Antibody edits against a Lactobacillales DUF4357 domain

The target, from a DUF4357 domain-containing protein of Lactobacillales: MNQGKKETIIAHGKQTSEGFVIFKGSNIKPVTVKSVPAKTLKDRERANLDDNFVLLEDTLFNSPSSAASFVTGYSINGKDAWKDEKGRTLNEIEKSE

The starting antibody Fv: VH: QVQLVQSGAEVKKPGSSVKVSCKASGGSISNNVFSWVRQAPGQGLEWMGWIYQILRNINYAQKFQGRVIITADESSNTAYMELNSLKSEDTAVYYCAKNKDEDTDGFLLNYPIILDIWGQGTMVTVSS VL: DIVLTQTPLSLPVSLGDQASISCRSSQSLLNSNGNTYLHWYLQKPGQSPKLLIYKVSNRDSGVPDRFSGSGSGTDFTLKISRVEAEDLGVYFCSQSKNDDSITFGAGTKLELK

Predicted complex (target, then binder):
Amino acid sequence: MNQGKKETIIAHGKQTSEGFVIFKGSNIKPVTVKSVPAKTLKDRERANLDDNFVLLEDTLFNSPSSAASFVTGYSINGKDAWKDEKGRTLNEIEKSE
Amino acid sequence: QVQLVQSGAEVKKPGSSVKVSCKASGGSISNNVFSWVRQAPGQGLEWMGWIYQILRNINYAQKFQGRVIITADESSNTAYMELNSLKSEDTAVYYCAKNKDEDTDGFLLNYPIILDIWGQGTMVTVSS
Amino acid sequence: DIVLTQTPLSLPVSLGDQASISCRSSQSLLNSNGNTYLHWYLQKPGQSPKLLIYKVSNRDSGVPDRFSGSGSGTDFTLKISRVEAEDLGVYFCSQSKNDDSITFGAGTKLELK
Repeated sequence: MNQGKKETIIAHGKQTSEGFVIFKGSNIKPVTVKSVPAKTLKDRERANLDDNFVLLEDTLFNSPSSAASFVTGYSINGKDAWKDEKGRTLNEIEKSE
Repeated sequence: QVQLVQSGAEVKKPGSSVKVSCKASGGSISNNVFSWVRQAPGQGLEWMGWIYQILRNINYAQKFQGRVIITADESSNTAYMELNSLKSEDTAVYYCAKNKDEDTDGFLLNYPIILDIWGQGTMVTVSS
Repeated sequence: DIVLTQTPLSLPVSLGDQASISCRSSQSLLNSNGNTYLHWYLQKPGQSPKLLIYKVSNRDSGVPDRFSGSGSGTDFTLKISRVEAEDLGVYFCSQSKNDDSITFGAGTKLELK
């Protein structure tokens, strides 16, 4: 991984009936914590990333949490992490609906 | 909308510490990115660090690394900035600021640092 | 750190004038994701800074369309088509290309002649 690059990390995504999609052009954190989940490492190895850790194609994940872990490099609750245009998390949207 | 209210002015001696609070209303401290920025009298703006609690991510400006501690308390919806080993050069107004949400379709995980809502500022004066 | 150099540092104007403020970066502000993270803030006398323009040319909500931003790479410009009294104050450019190093220009004071 390129540990010297600290570029601002922004991932865009959408929830679909087949899972959570991270859009082409999203970047992911190149530096990971020491205890990176095995699934996240596998997802990163399979993904179509350029040398700057930018996605070259839309990429589907089973869940918002697996998508968030892919971006951050650690296990995280994606329903609390992904926010819409109004700043609402997935949990907040589901609770209000 | 989100509003940020900071603690009152402080007068401190060199070598001491200050802890400034920033209470959010109309939004969650943990689900937003918050920065601390200071401004010496008659001078420009200097970024000190940011916190995004939900992603467990904190960054400090290199100049302040080791002297600044930025925290957030979800239960009181308040962010804090502590600056240690104060010097006269630390005399400034200290601002907390919330990062802008992007107006795009779908969902974002993180955000570029773009400061759209600012607290009123807290004057910290360091003098003997 | 990425250094932002603003010119001029002081800009005397008459109301109704067009004003132009330059910000030059020591490095490209283009992120590998295709975005350019250059922003503009206005600090009116006695007030906190206020966001005007983000990502080069996007006006924040409620910012009048007489404000426009342009530029790419290392060279950026903020223009005010007709200066009003409420526009007076200090303008800062800022960059956030890297999330661990946010910097500001020294500011440009827009003031009456």

The site combines the strand around Ile10 to Gly13, the loop before it, and a surface running from Ala68 to Ile93. CDR-H3 pairs with the backbone of Ala11, Gly13 and Lys83 and rests hydrophobic side chains nearby, while the light chain holds Lys6 to Thr8. Antibody residues carry H: or L: and are numbered sequentially along each chain; unprefixed residues are the target's. Each step edits the parent, the best design so far. All structures and effects come from computation, with none measured by experiment.

1. Binding after placing asparagine at H:Asp101 and threonine at L:Asn33 is predicted to be stronger. The contacts do not explain why. H:Asn101, in CDR-H3, still lies against Gly87 but gives up the salt bridge to Lys83, and L:Thr33, in CDR-L1, meets Asn27 as before. H:Asn32 and L:Asn31 also lose hydrogen bonds. Both edits enter the parent.

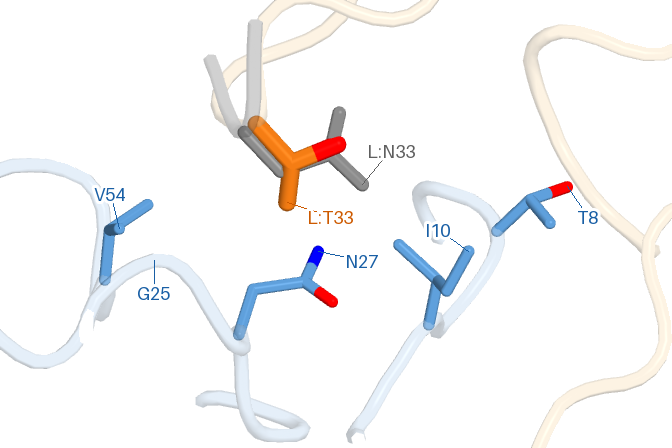
Threonine (orange) in place of L:Asn33 (gray), with target residues including Ile10, Gly25 and Asn27 in blue. The close-ups each come from a single predicted structure, whose polar contacts are dashed; some don't hold up in repeat predictions, and the text doesn't count them.

2. With phenylalanine in place of H:Leu55 and valine in place of H:Leu108, the binder appears in the model to bind less tightly. H:Phe55, in CDR-H2, still covers Ile76 and Ala81 but loses the backbone hydrogen bond to Tyr74, a possible cost. H:Val108 keeps His12 and the Lys83 backbone pairing, and adds Ile10. The parent stays.

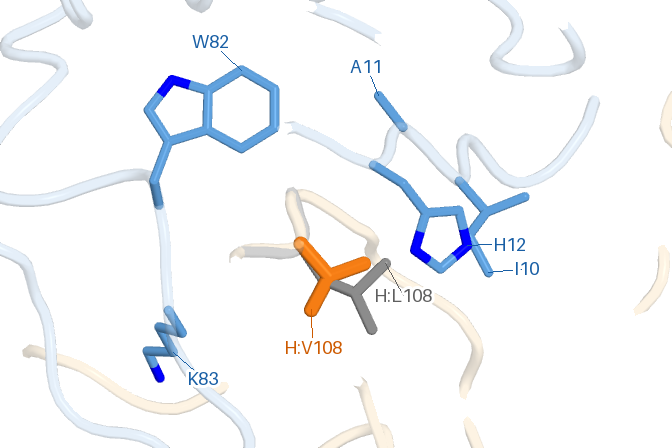
Valine in place of H:Leu108, with Ile10, His12 and Lys83.

3. The predicted outcome of aspartate in place of H:Gly106 and serine in place of H:Leu109 is a large loss of binding. The complex can no longer be modelled reliably. In the parent, H:Leu109 fills a largely hydrophobic patch of Ala68, Val71, Thr72, Ala81 and Trp82, which a small polar serine would cover poorly. Aspartate also brings charge close to Asp84 and Glu85. Either could be responsible, and neither is kept.

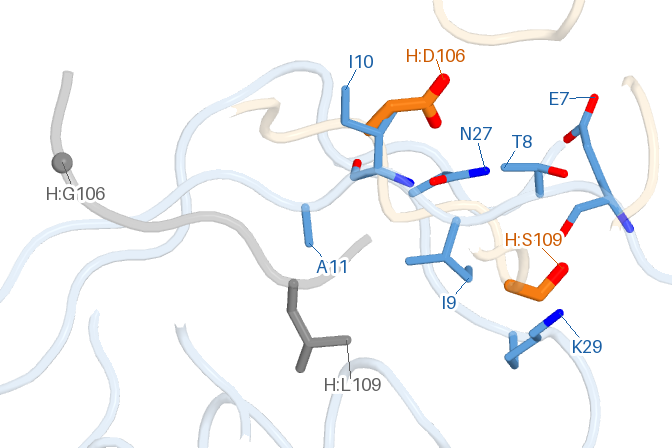
Serine in place of H:Leu109 and aspartate in place of H:Gly106, laid onto the parent's pose, with Glu7 to Ala11, Asn27 and Lys29.

4. Binding after putting glutamine in place of H:Asn31, methionine in place of H:Leu108 and isoleucine in place of H:Asn110 is computed to be weaker. Methionine reproduces the leucine's contacts. H:Gln31, in CDR-H1, loses the hydrogen bond to Glu92, H:Ile110 only grazes Ile10 where asparagine sat against it, and H:Leu109 slips off Thr72. These small losses may add up, and the edits are dropped.

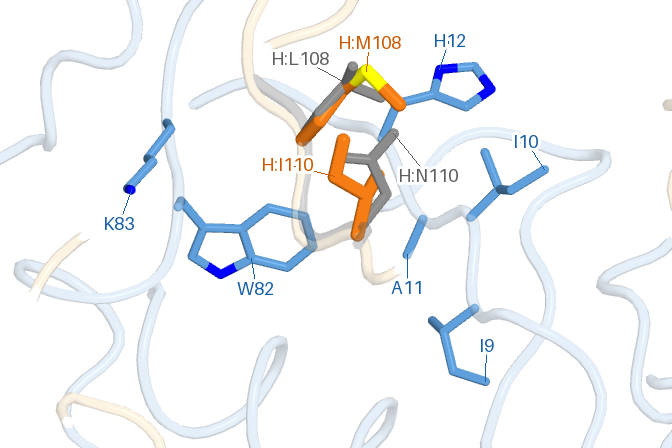
Methionine in place of H:Leu108 and isoleucine in place of H:Asn110, with Ile9 to His12, Trp82 and Lys83.

5. With asparagine in place of H:Ile54, glutamate in place of H:Leu108 and valine in place of L:Asp99, the modelled binder appears to bind far less tightly. H:Asn54 largely loses the packing against Asp80. L:Val99, in CDR-L3, forfeits a salt bridge to Lys29 and a hydrogen bond to Thr8. H:Glu108 keeps the old contacts, though a charge may be costly in a packed position. The parent stands.

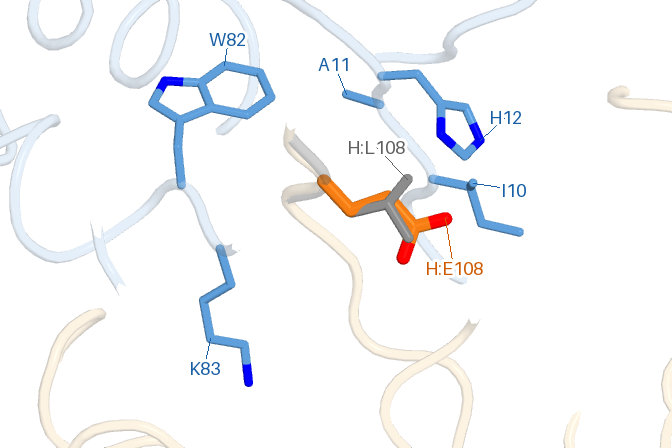
Glutamate in place of H:Leu108, with Ile10, His12 and Lys83.

6. The computed outcome of tyrosine in place of H:Asn32, leucine in place of H:Asn110 and glutamine in place of L:Asn98 is a large loss of binding. H:Tyr32 merely brushes Lys86, H:Leu110 shifts from Ile10 to Ile9, and L:Gln98 no longer lies against Lys5 and Lys6. H:Leu109 again leaves Thr72. As in step 4, a hydrophobic replacement for H:Asn110 fits Ile10 less closely, but its share of the loss is unknown. Nothing carries forward.

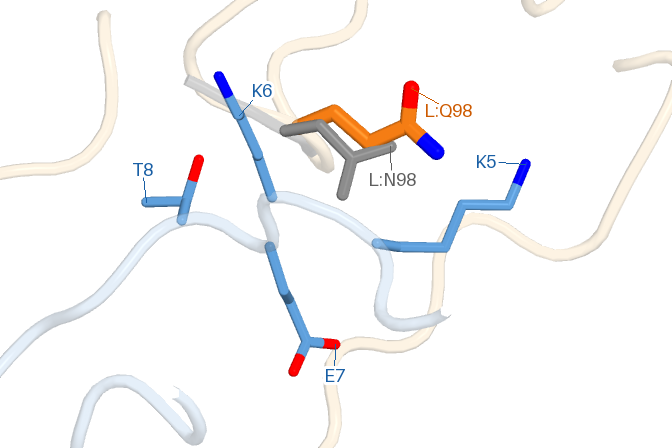
Glutamine in place of L:Asn98, with Lys5 to Thr8.

7. Binding after putting lysine in place of H:Gly106 and leucine in place of L:Thr33 is predicted to be much weaker. No dependable pose emerges, so the parent is retained. The glycine lies close to Gly13 and Lys83 to Glu85. Both charges have now fared badly here, suggesting a need for glycine's small size or backbone freedom, although neither was tried alone. Leucine may also suit the polar Asn27 poorly.

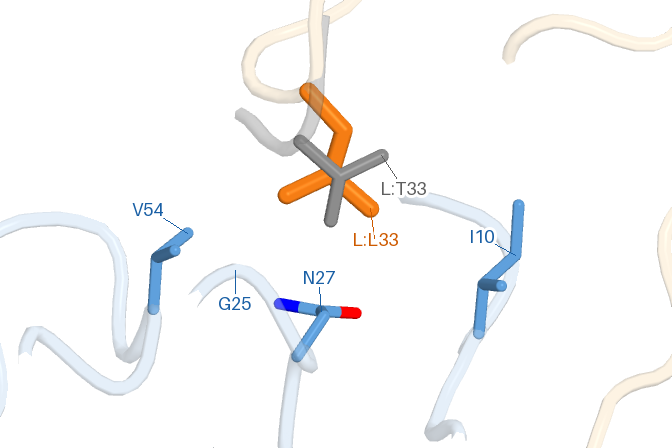
Leucine in place of L:Thr33, with Ile10, Gly25, Asn27 and Val54.

8. With aspartate in place of H:Glu102, glycine in place of H:Thr104 and glutamate in place of L:Asp100, the binder appears by computation to bind far less tightly. H:Asp102 remains peripheral, and L:Glu100 reaches Gln3. Glycine removes the threonine's packing on Asp84 and may loosen CDR-H3, where H:Leu109 loses Thr72. The contacts only partly explain so large a drop. The edits are discarded.

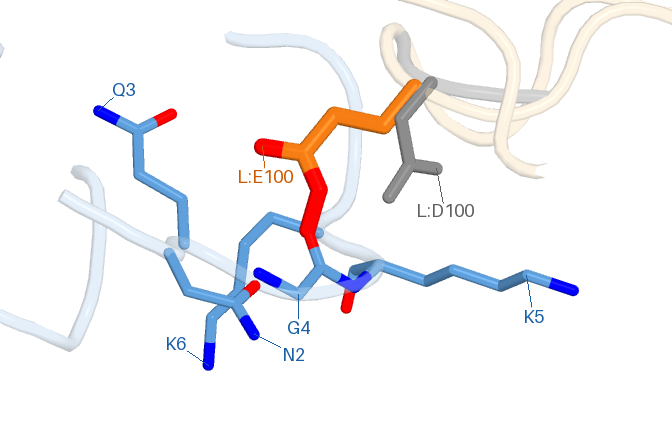
Glutamate in place of L:Asp100, with Asn2 to Lys6.

9. The predicted outcome of glutamate in place of H:Asp105 and lysine in place of L:Asp100 is a large loss of binding. Neither new residue contacts the target consistently, and the old ones did little. However, neighbouring L:Asp99 loses its backbone pairing with Lys6 and its salt bridge to Lys29, despite new contacts elsewhere. A positive charge near the target's Lys5 and Lys6 may unsettle CDR-L3. The parent is unchanged.

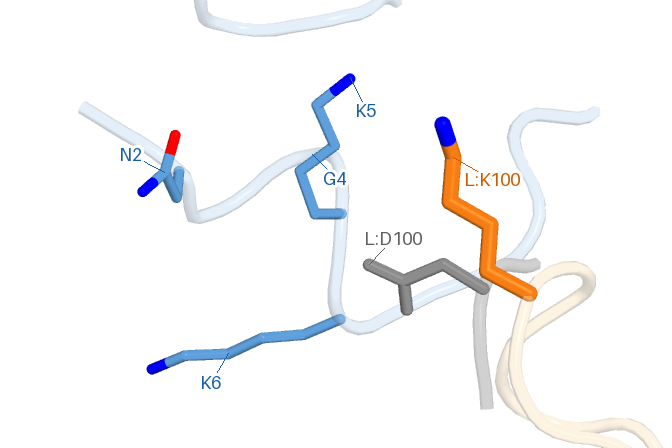
Lysine in place of L:Asp100, with Asn2, Gly4, Lys5 and Lys6.

10. Binding after putting glutamate in place of H:Asp103, lysine in place of H:Leu109 and phenylalanine in place of L:Ser96 is computed to be much weaker. The pose is too uncertain to read contacts from. Lysine would bury a charge in the patch by Val71 and Trp82, a likely cause, though phenylalanine could also disturb the hydrogen bond that L:Ser96 makes with Thr8. H:Asp103 only skirted Glu85. None is kept.

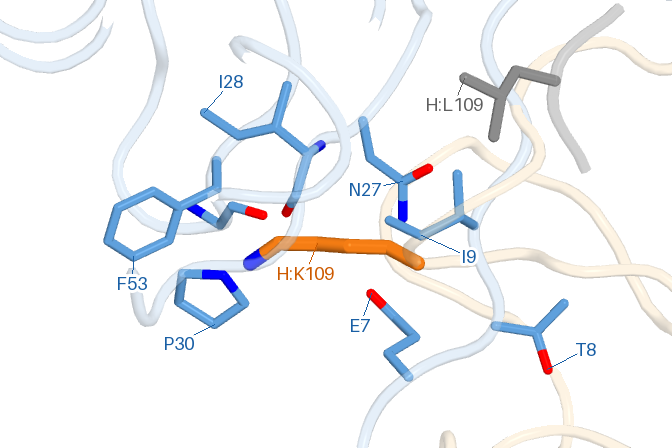
Lysine in place of H:Leu109, laid onto the parent's pose, with Glu7 to Ile9, Asn27 and Asn52.

11. With glutamate in place of H:Asn57, tyrosine in place of H:Leu108 and asparagine in place of L:Thr33, the binder appears in the model to bind more tightly. H:Asn57 scarcely reached Tyr74; glutamate hydrogen-bonds to it and forms a salt bridge with Lys29, which L:Asp99 releases. H:Tyr108 keeps the Lys83 pairing, lies across Ile10 and His12, and adds a hydrogen bond to His12. The restored L:Asn33 hydrogen-bonds to Asn27. Each could contribute, and all three enter the parent.

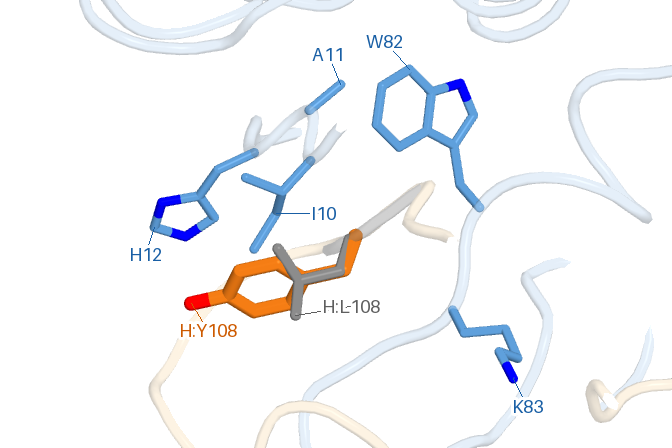
Tyrosine in place of H:Leu108, with Ile10, His12 and Lys83.

12. The computed outcome of methionine in place of H:Phe107, isoleucine in place of H:Tyr108 and serine in place of L:Asn98 is a loss of binding. H:Met107 occupies the same pocket, lined by Phe20, Trp82, Leu90 and Ile93, but may fill it less well than a ring. His12 loses its hydrogen bonds to both H:108 and the H:Asp105 backbone, and the short L:Ser98 hardly reaches Lys6. The parent stays.

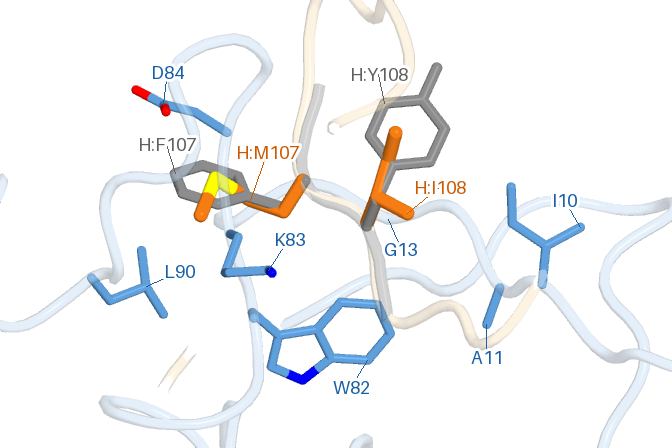
Methionine in place of H:Phe107 and isoleucine in place of H:Tyr108, with Ile10, Gly13, Trp82 and Leu90.

13. Binding after putting tryptophan in place of H:Leu109, methionine in place of H:Tyr111 and leucine in place of L:Ser32 is predicted to be much weaker. No trustworthy complex is obtained. Tryptophan may be too bulky for the leucine's patch, while the other edits remove hydroxyls from residues that hydrogen-bonded to Lys29 and Glu7, respectively. All three are dropped.

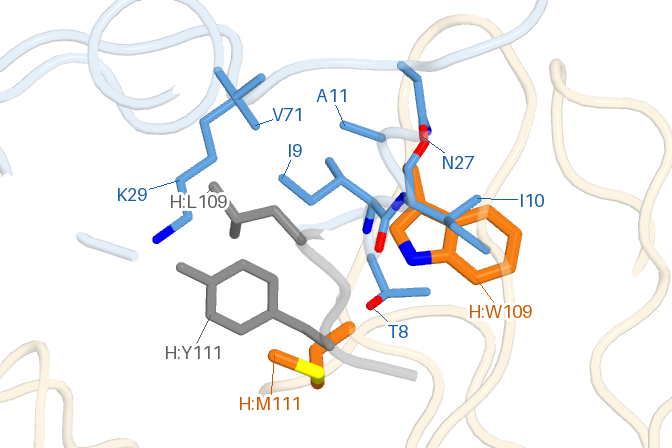
Tryptophan in place of H:Leu109 and methionine in place of H:Tyr111, laid onto the parent's pose, with Thr8 to Ala11, Lys29 and Val71.

14. With isoleucine in place of H:Leu109, phenylalanine in place of L:Tyr37 and tyrosine in place of L:Asn98, the modelled binder appears to bind more tightly. H:Ile109 keeps the Ala11 backbone pairing and the hydrophobic patch, apart from Thr72, so that contact seems dispensable. L:Phe37 extends its packing from Thr8 to Ile10, and L:Tyr98 spreads from Lys6 to Glu7. Broader ring contacts may explain the gain, though no edit is isolated. This becomes the parent.

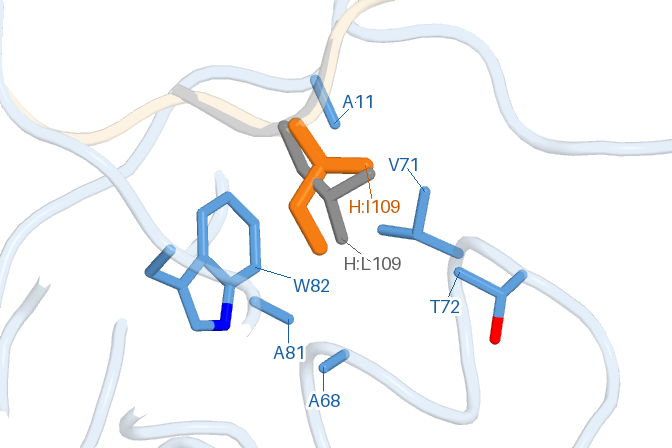
Isoleucine in place of H:Leu109, with Ala68, Val71, Ala81 and Trp82.

15. The predicted outcome of glycine in place of H:Asn32, phenylalanine in place of H:Ile109 and aspartate in place of L:Asn33 is a loss of binding. H:32 stays marginal. H:Phe109 fits the patch and regains Thr72, but H:Tyr108 shifts off Ile10 toward Lys83 and Asp84, perhaps pushed by the larger neighbour. L:Asp33 loses the hydrogen bond and packing with Asn27. The edits are not kept.

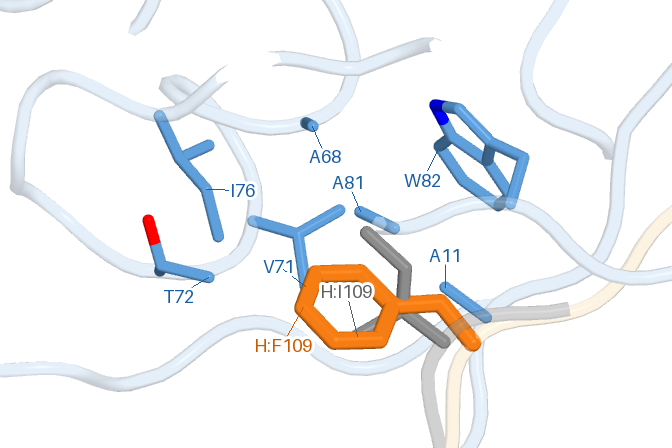
Phenylalanine in place of H:Ile109, with Ala68, Val71, Thr72 and Trp82.

16. Binding after putting tryptophan in place of H:Arg56, leucine in place of H:Asn59 and tyrosine in place of H:Phe107 is computed to be about the same. The two CDR-H2 positions make no lasting target contact before or after. H:Tyr107 reproduces the phenylalanine's contacts, so the pocket seems to accept a hydroxyl. CDR-L3 loses some hydrogen bonds to Thr8. The parent is retained.

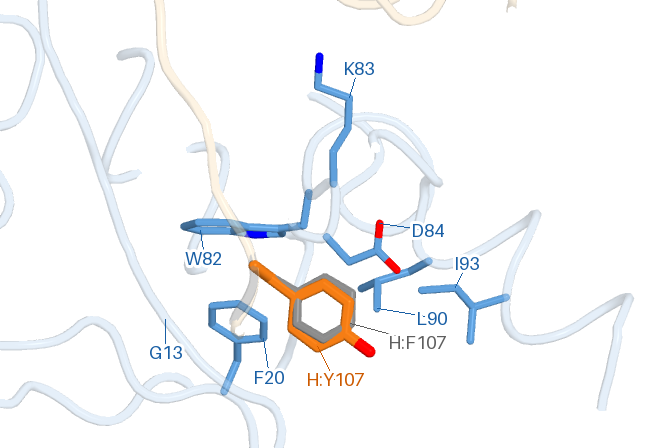
Tyrosine in place of H:Phe107, with Phe20, Trp82, Leu90 and Ile93.

The best design is that of step 14, with a confidently modelled interface and much stronger predicted binding than the start. Its changes are H:Glu57, H:Asn101, H:Tyr108, H:Ile109, L:Phe37 and L:Tyr98.

Its sequence: VH: QVQLVQSGAEVKKPGSSVKVSCKASGGSISNNVFSWVRQAPGQGLEWMGWIYQILREINYAQKFQGRVIITADESSNTAYMELNSLKSEDTAVYYCAKNKNEDTDGFYINYPIILDIWGQGTMVTVSS VL: DIVLTQTPLSLPVSLGDQASISCRSSQSLLNSNGNTFLHWYLQKPGQSPKLLIYKVSNRDSGVPDRFSGSGSGTDFTLKISRVEAEDLGVYFCSQSKYDDSITFGAGTKLELK

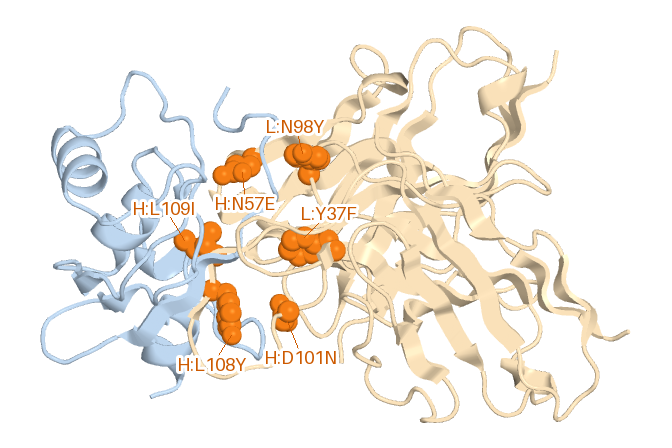
The final complex, with the target pale blue, the binder pale orange and side chains that differ from the start as orange spheres.

The predictions favor a CDR-H3 that pairs with the target's backbone and presents three well-matched side chains: phenylalanine or tyrosine at H:107 for the Phe20 and Trp82 pocket, tyrosine at H:108 for Ile10 and His12, and leucine or isoleucine at H:109 for the patch around Val71. Around that core they favor glutamate at H:57 for Lys29 and Tyr74, a small neutral polar residue at L:33 for Asn27, and rings at L:37 and L:98 along Lys6 to Ile10. Since edits came in groups, each preference is an inference. The models argue against replacing H:Gly106, H:Asn110 or L:Asp100, against charge at H:108, and against polar, charged or bulky aromatic side chains at H:109.